User: The target is a host attachment protein, or possibly one domain of it, from Deltaproteobacteria bacterium HGW-Deltaproteobacteria-12.

Its sequence is: MAAKIGLWLDERQAVIVSVTNMSAEITKVKSAIKDEIHAVNNVSSNSEARQDPAAARRNKIKMEEVLGPYYDAIIDNIWSAGEIVIFGAGDAKYELKNRLGKNNLARRIVVFEDADKMADDQIMDKVRQYSS

The starting binder, a nanobody, is: QVQLVESGGGLVQAGGSLRLSCAASGSTFSDYNMGWYRQAPGKQRDFLAVITDDGITLYADSVKGRFTISRDNAKNTAYLQMNSLKVEDTAVYYCAALDPFSSPPYYWGQGTQVTVSS

Where on the target is the site?

Reply: It spans the target's strand residues Glu83, Val111 and Phe112, loop residues Ile109, Val110 and Tyr130 to Ser132, and helical residues including Lys97, Ala106, Arg107 and Gln129. Numbering is sequential along each chain, with no antibody scheme. Every structure and every change in binding described here is computed, not measured.

User: Taking the starting binder as the current lead, consider p.Phe101Thr in CDR3. Phe101 rests against the target's Ala106 and Arg107. How is this mutant predicted to fare?

Reply: Far worse, with no reliable binding position. Small, polar threonine probably cannot replace the ring's broad contact with that helix.

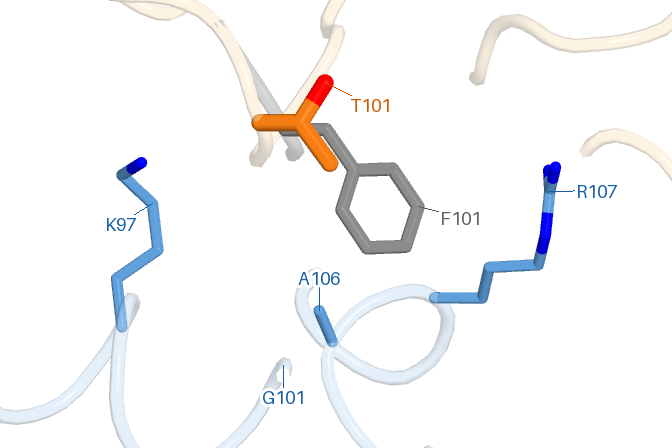
The p.Phe101Thr change near target Ala106 and Arg107, with the old side chain gray, the new one orange and target residues blue. Only one of the repeated predictions is pictured each time, with dashes for its possible hydrogen bonds; the text counts only contacts that most of the models share.

User: In CDR2, Thr57 only grazes the target's Ser132. Does p.Thr57Ser weaken or strengthen the predicted association?

Reply: It strengthens it, making this the current lead. Ser57 brushes the target's Ser131 and Ser132, while the binder's Lys64 trades packing against Ser131 for a hydrogen bond to it. The benefit may therefore be indirect.

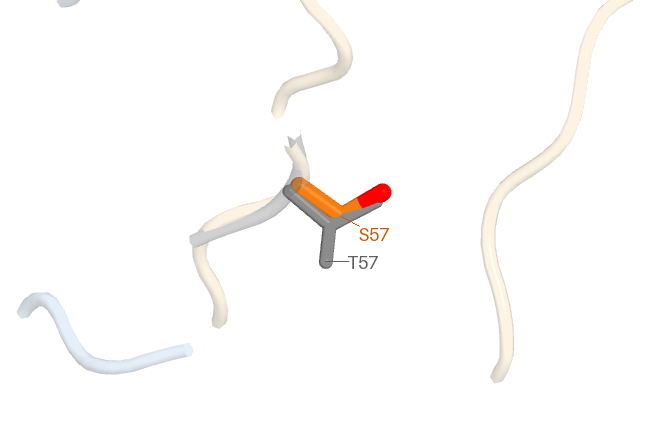
The p.Thr57Ser change, with no target residue close enough to be drawn.

User: Tyr59 in CDR2 makes a backbone-to-backbone hydrogen bond with the target's Ser131. Does p.Tyr59Trp hurt predicted binding?

Reply: Yes, badly, and no dependable complex emerges. Tryptophan has the same backbone groups, so the contacts don't explain the loss.

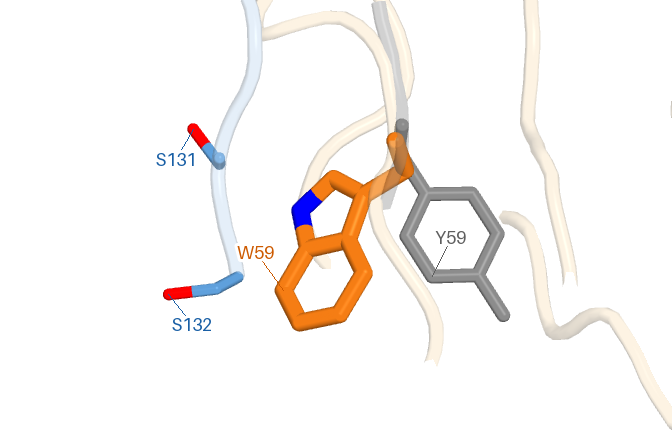
The p.Tyr59Trp change beside target Ser131 and Ser132.

User: Neighboring Leu58 lies against the target's Glu83, Ser131 and Ser132. Claim: p.Leu58Val is a better predicted binder than the current lead. Agree or disagree?

Reply: Disagree; it is predicted to bind far worse, and its placement is uncertain. Valine is shorter and branches closer to the backbone, which may fit poorly with this particular version of CDR2.

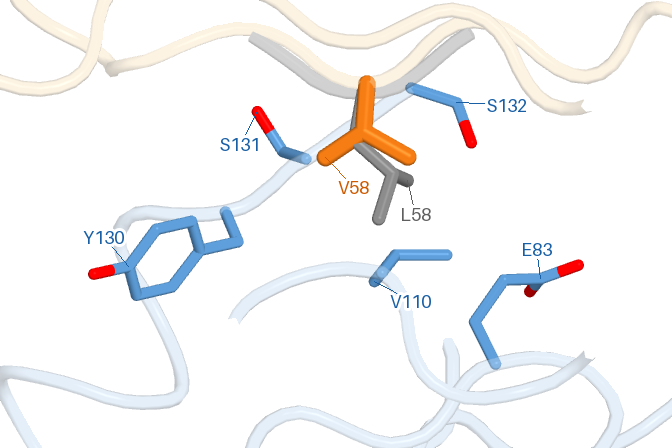
The p.Leu58Val change among target Glu83, Val110 and Tyr130 to Ser132.

User: Consider p.Ile56Ser/p.Ser57Thr/p.Tyr106Asn. Ile56 contacts the target's Glu83, and Ser57 brushes Ser131 and Ser132. Tyr106, in CDR3, packs against the target's Phe112 and hydrogen-bonds to its backbone. How does the prediction compare with the current lead?

Reply: It is worse. Ser56 and Thr57 hardly reach the target, and Asn106 only skims Phe112. The binder also loses Leu58's packing against Glu83 and Lys64's hydrogen bond to Ser131. Shrinking two packing side chains probably costs contact, but no single change can be blamed.

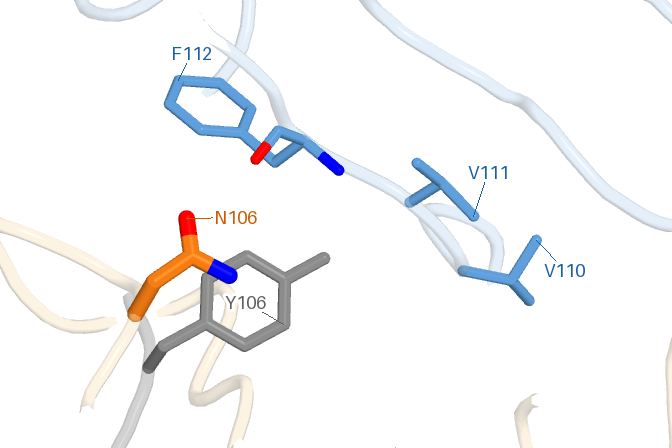
The p.Tyr106Asn change near target Val110, Val111 and Phe112.

User: Asn33 in CDR1 hydrogen-bonds to the backbone of the target's Arg107 and Ile109. Ser57 brushes Ser131 and Ser132, and Ser103 in CDR3 grazes Tyr94 and Lys97. Does p.Asn33Asp/p.Ser57Gln/p.Ser103Met strengthen or weaken modelled binding?

Reply: It weakens it greatly, leaving no trustworthy arrangement. Aspartate lacks asparagine's hydrogen-bond donor and could repel backbone carbonyls, though the two enlarged side chains might also be responsible.

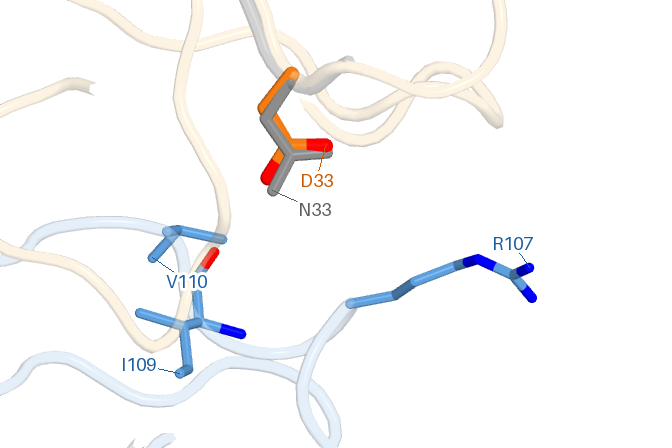
The p.Asn33Asp change near target Arg107, Ile109 and Val110.

User: Val50 and Thr52 in CDR2 lightly touch the target's Val110, and the backbone of Ser102 in CDR3 hydrogen-bonds to its Lys97. Is p.Val50Tyr/p.Thr52Asn/p.Ser102Thr expected to hurt binding?

Reply: Yes, severely; the mutant finds no convincing position. Tyrosine may crowd Val110, but these three effects cannot be separated here.

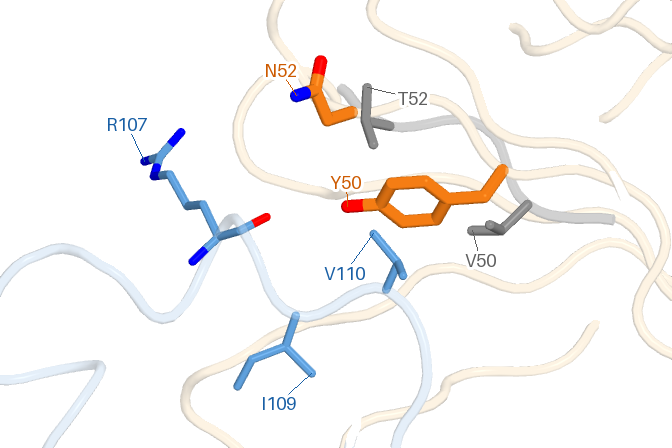
The p.Val50Tyr/p.Thr52Asn changes near target Arg107, Ile109 and Val110.

User: Return to Tyr59 and its backbone bond with the target's Ser131. Claim: p.Tyr59Asn improves predicted binding. Agree or disagree?

Reply: Disagree; the prediction is far worse, without a reliable complex. The ring may help support CDR2, although tryptophan's result shows that a ring alone is not enough in this lead.

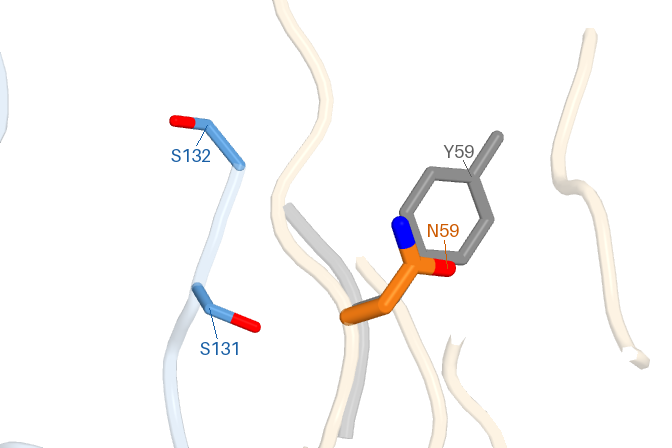
The p.Tyr59Asn change beside target Ser131 and Ser132.

User: Pro100 in CDR3 sits against the target's Ala106, and its backbone hydrogen-bonds to Lys97. How does p.Pro100Trp fare in the prediction?

Reply: Far worse, with no settled placement. Tryptophan removes proline's backbone restraint and adds considerable bulk, so it may both loosen the loop and crowd the target.

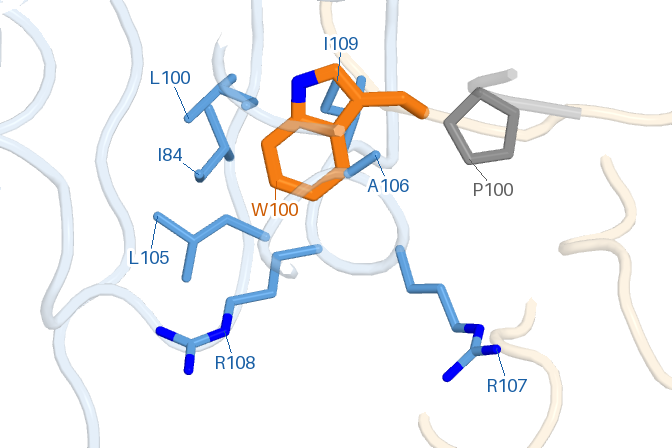
The p.Pro100Trp change near target Leu100 and Leu105 to Ile109.

User: In the current lead, the binder's Phe101 contacts the target's Gly101 and Ala106. Does p.Phe101Gly weaken or strengthen the computed association?

Reply: It weakens it sharply, and the complex becomes uncertain. As with threonine, losing the ring's packing is the likely cause, perhaps compounded by glycine's flexibility.

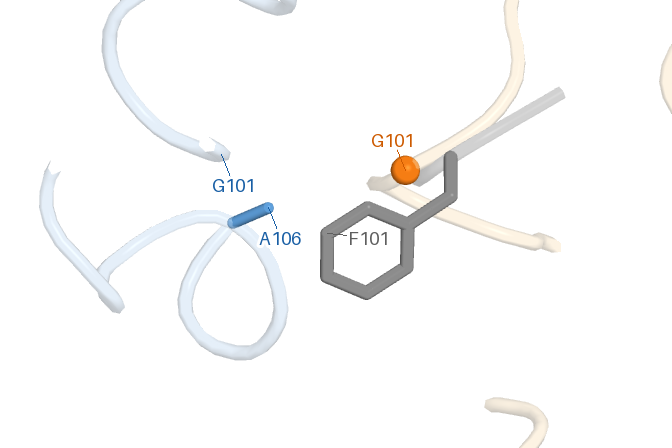
The binder's p.Phe101Gly change near target Gly101 and Ala106.

User: Pro105 in CDR3 packs against the target's Lys97 and Phe112. Does p.Pro105Thr hurt predicted binding?

Reply: No, it helps, and this becomes the current lead. Thr105 keeps both contacts and adds a hydrogen bond to Lys97, probably useful because threonine offers both a polar hydroxyl and a methyl for packing.

Elsewhere, the binder's Asp31 gains a salt bridge with the target's Arg107, Leu98 gains contact with Val111, and the backbone bond to Lys97 passes from Pro100 to Asp99. The binder's Asp61 loses its hydrogen bond to Ser131.

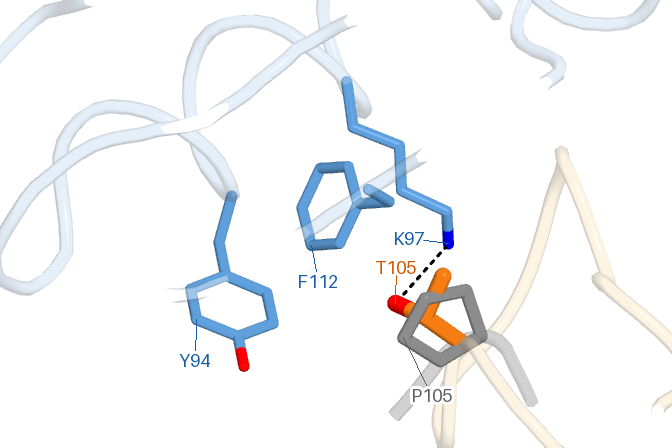
The p.Pro105Thr change near target Tyr94, Lys97 and Phe112.

User: Ser102 still bonds to the target's Lys97 through its backbone. Claim: p.Ser102Thr by itself gives a better predicted binder. Agree or disagree?

Reply: Disagree; it is predicted to bind far worse, with no credible docking position. Even one extra methyl may disturb this part of the loop. The change could also have contributed to the earlier triple mutant's decline.

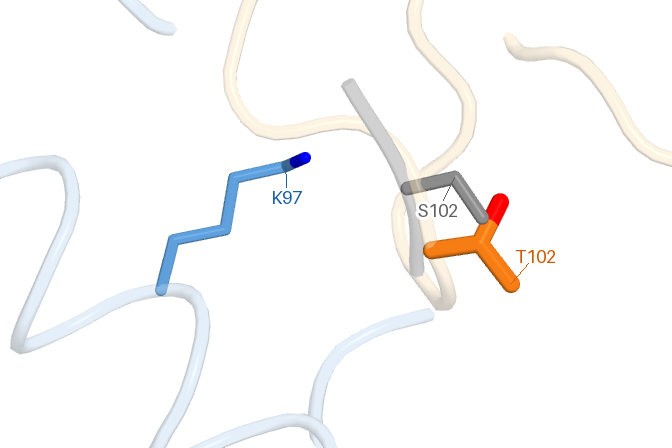
The p.Ser102Thr change beside target Lys97.

User: Tyr106 retains its packing and hydrogen bond with the target's Phe112. How does p.Tyr106Ile compare with the current lead in modelled binding?

Reply: It fares far worse and has no dependable placement. Isoleucine is hydrophobic but has neither a flat ring nor a hydroxyl, suggesting that hydrophobicity alone is insufficient here.

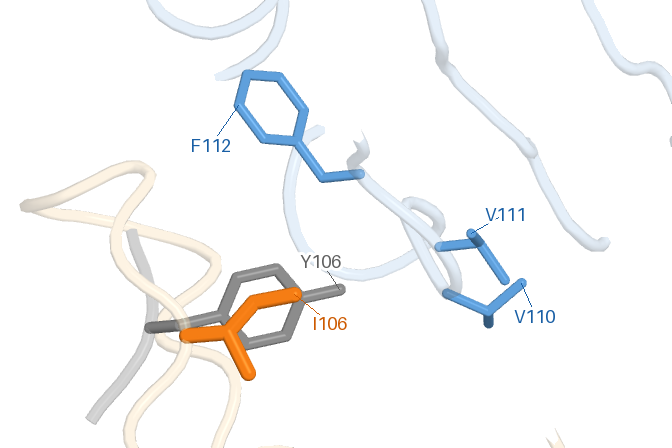
The p.Tyr106Ile change near target Val110, Val111 and Phe112.

User: Asp99's backbone bonds to the target's Lys97, Phe101 contacts Ala106 and Arg107, and Tyr106 engages Phe112. Does p.Asp99Arg/p.Phe101Ser/p.Tyr106Arg strengthen or weaken predicted binding?

Reply: It weakens it, and the nanobody docks differently. Arg99 and Ser101 make no lasting contact. Arg106 forms salt bridges with the target's Glu64 and Glu65, bonds to Glu64's backbone and rests against Pro69. Added positive charge may favor that acidic patch, but apparently does not compensate for the original contacts.

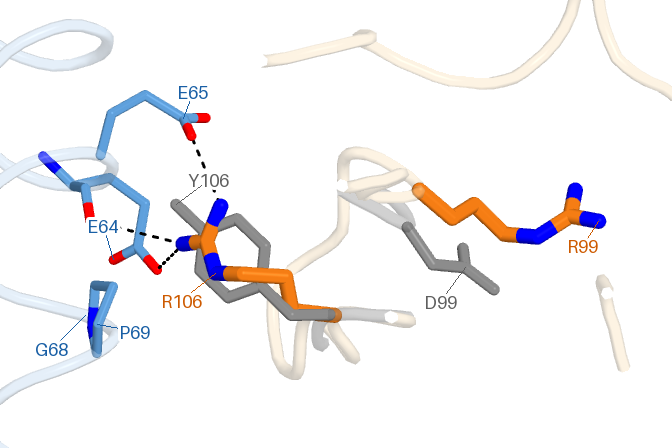
The p.Asp99Arg/p.Tyr106Arg changes, with target Glu64, Glu65, Gly68 and Pro69.

User: In CDR2, Asp53 forms a salt bridge with the target's Arg107. Leu58 contacts Glu83, Val110, Ser131 and Ser132, and Tyr59 has its backbone bond with Ser131. Is p.Asp53Trp/p.Leu58Val/p.Tyr59Trp predicted to hurt binding?

Reply: No, it helps, and all three changes pass into the current lead. Trp53 lies against the target's Arg107, Val58 contacts Glu83, Val110 and Tyr130, and Trp59 keeps its backbone bond while adding packing against Ser132. The binder's Asp61 regains its bond to Ser131, although Lys64 loses its bonds to Ser131 and Ser132, and Leu98 loses contact with Val111.

An aromatic face can suit arginine, and the binder's Asp31 still supplies a charge partner. Yet Val58 and Trp59 each scored far worse alone in an earlier lead. They may accommodate each other or depend on Trp53 or Thr105, so no one change earns the credit.

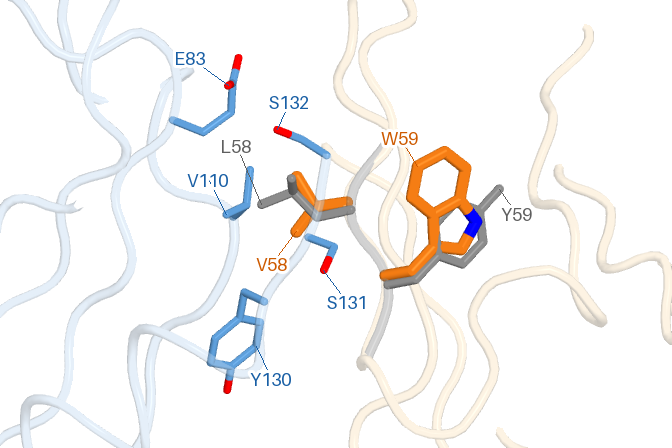
The p.Leu58Val/p.Tyr59Trp changes among target Glu83, Val110 and Tyr130 to Ser132.

User: Trp53 and Phe101 now both rest on the target's Arg107, and Ile56 on Glu83. Claim: p.Trp53Ile/p.Ile56Gln/p.Phe101His is a better predicted binder. Agree or disagree?

Reply: Disagree; it is expected to bind far worse, and no reliable complex forms. Reduced packing around Arg107 is a plausible cause, though the more polar Gln56 may contribute.

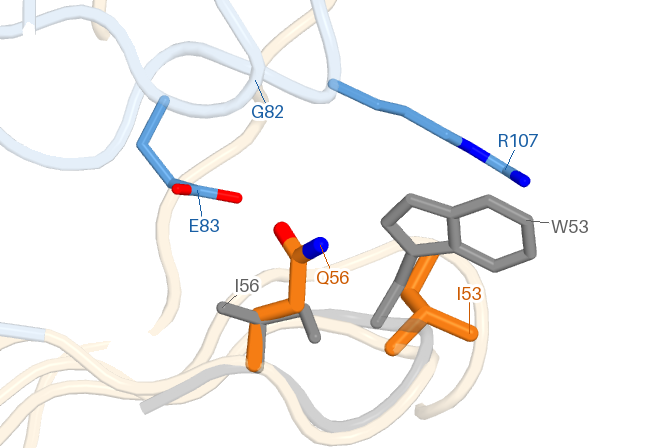
The p.Trp53Ile/p.Ile56Gln changes near target Gly82, Glu83 and Arg107.

User: Ser102 keeps its backbone bond to the target's Lys97. How is p.Ser102Trp predicted to fare?

Reply: Far worse, with its position unresolved. Together with threonine, this suggests that the loop needs a small residue here to present its backbone to Lys97.

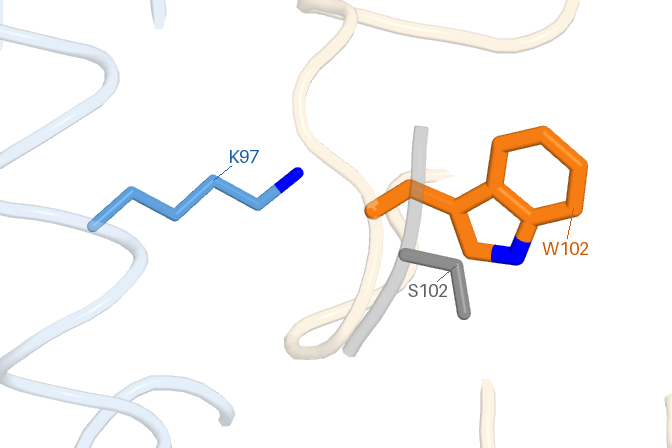
The p.Ser102Trp change beside target Lys97.

User: Phe101 lies against the target's Arg107. Does p.Phe101Pro weaken or strengthen the predicted association?

Reply: It weakens it greatly, leaving no convincing complex. Proline removes the aromatic surface, as threonine and glycine do, and may also distort the loop beside the binder's Pro100.

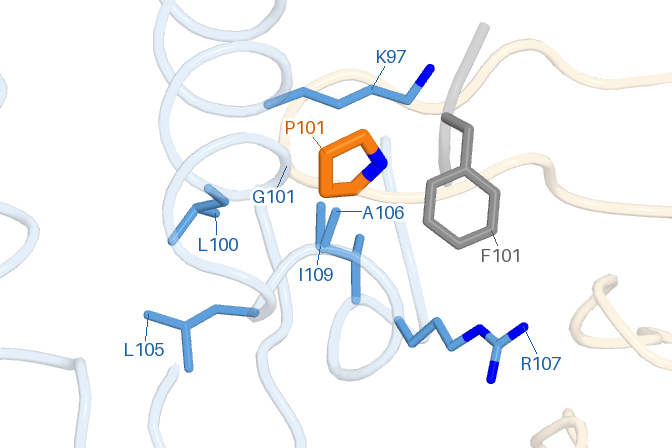
The p.Phe101Pro change near target Lys97, Ala106 and Arg107.

User: Which design is best overall?

Reply: The one carrying p.Asp53Trp/p.Thr57Ser/p.Leu58Val/p.Tyr59Trp/p.Pro105Thr. It is predicted to bind far better than the starting nanobody, with a confidently modelled interface.

Its sequence is: QVQLVESGGGLVQAGGSLRLSCAASGSTFSDYNMGWYRQAPGKQRDFLAVITWDGISVWADSVKGRFTISRDNAKNTAYLQMNSLKVEDTAVYYCAALDPFSSPTYYWGQGTQVTVSS

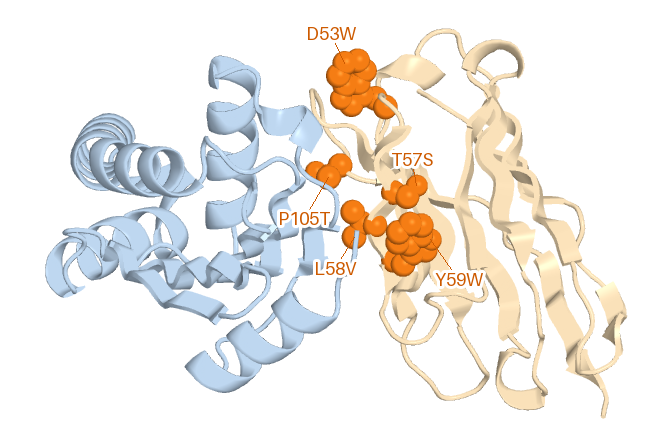
The whole final complex, with the target pale blue, the binder pale orange and the side chains that differ from the start as orange spheres.

User: What does this target want from a binder?

Reply: Around the target's Ala106 and Arg107, the predictions favor aromatic packing with a nearby negative charge, supplied by the binder's Phe101, Trp53 and Asp31, with Pro100 alongside. At the target's Lys97 and Phe112, they favor Thr105 and Tyr106, which each combine packing with hydrogen bonding, plus backbone bonds from Asp99 and a small Ser102.

Between these patches and the chain end, the binder's Asn33 bonds to the target's backbone, while hydrophobic Phe47, Val50, Ile56, Val58 and Leu98 cover Glu83, Ile109 to Val111 and Tyr130. The binder's Trp59 and Asp61 pair with the backbone of Ser131 and Gln129, and serine is favored over threonine at 57.

The predictions argue against giving up the binder's rings at 101 and 106, enlarging Ser102, or putting bulk at Pro100. Val58 and Trp59 are favored only as a set with Trp53, in a lead already carrying Thr105, so avoid introducing either alone.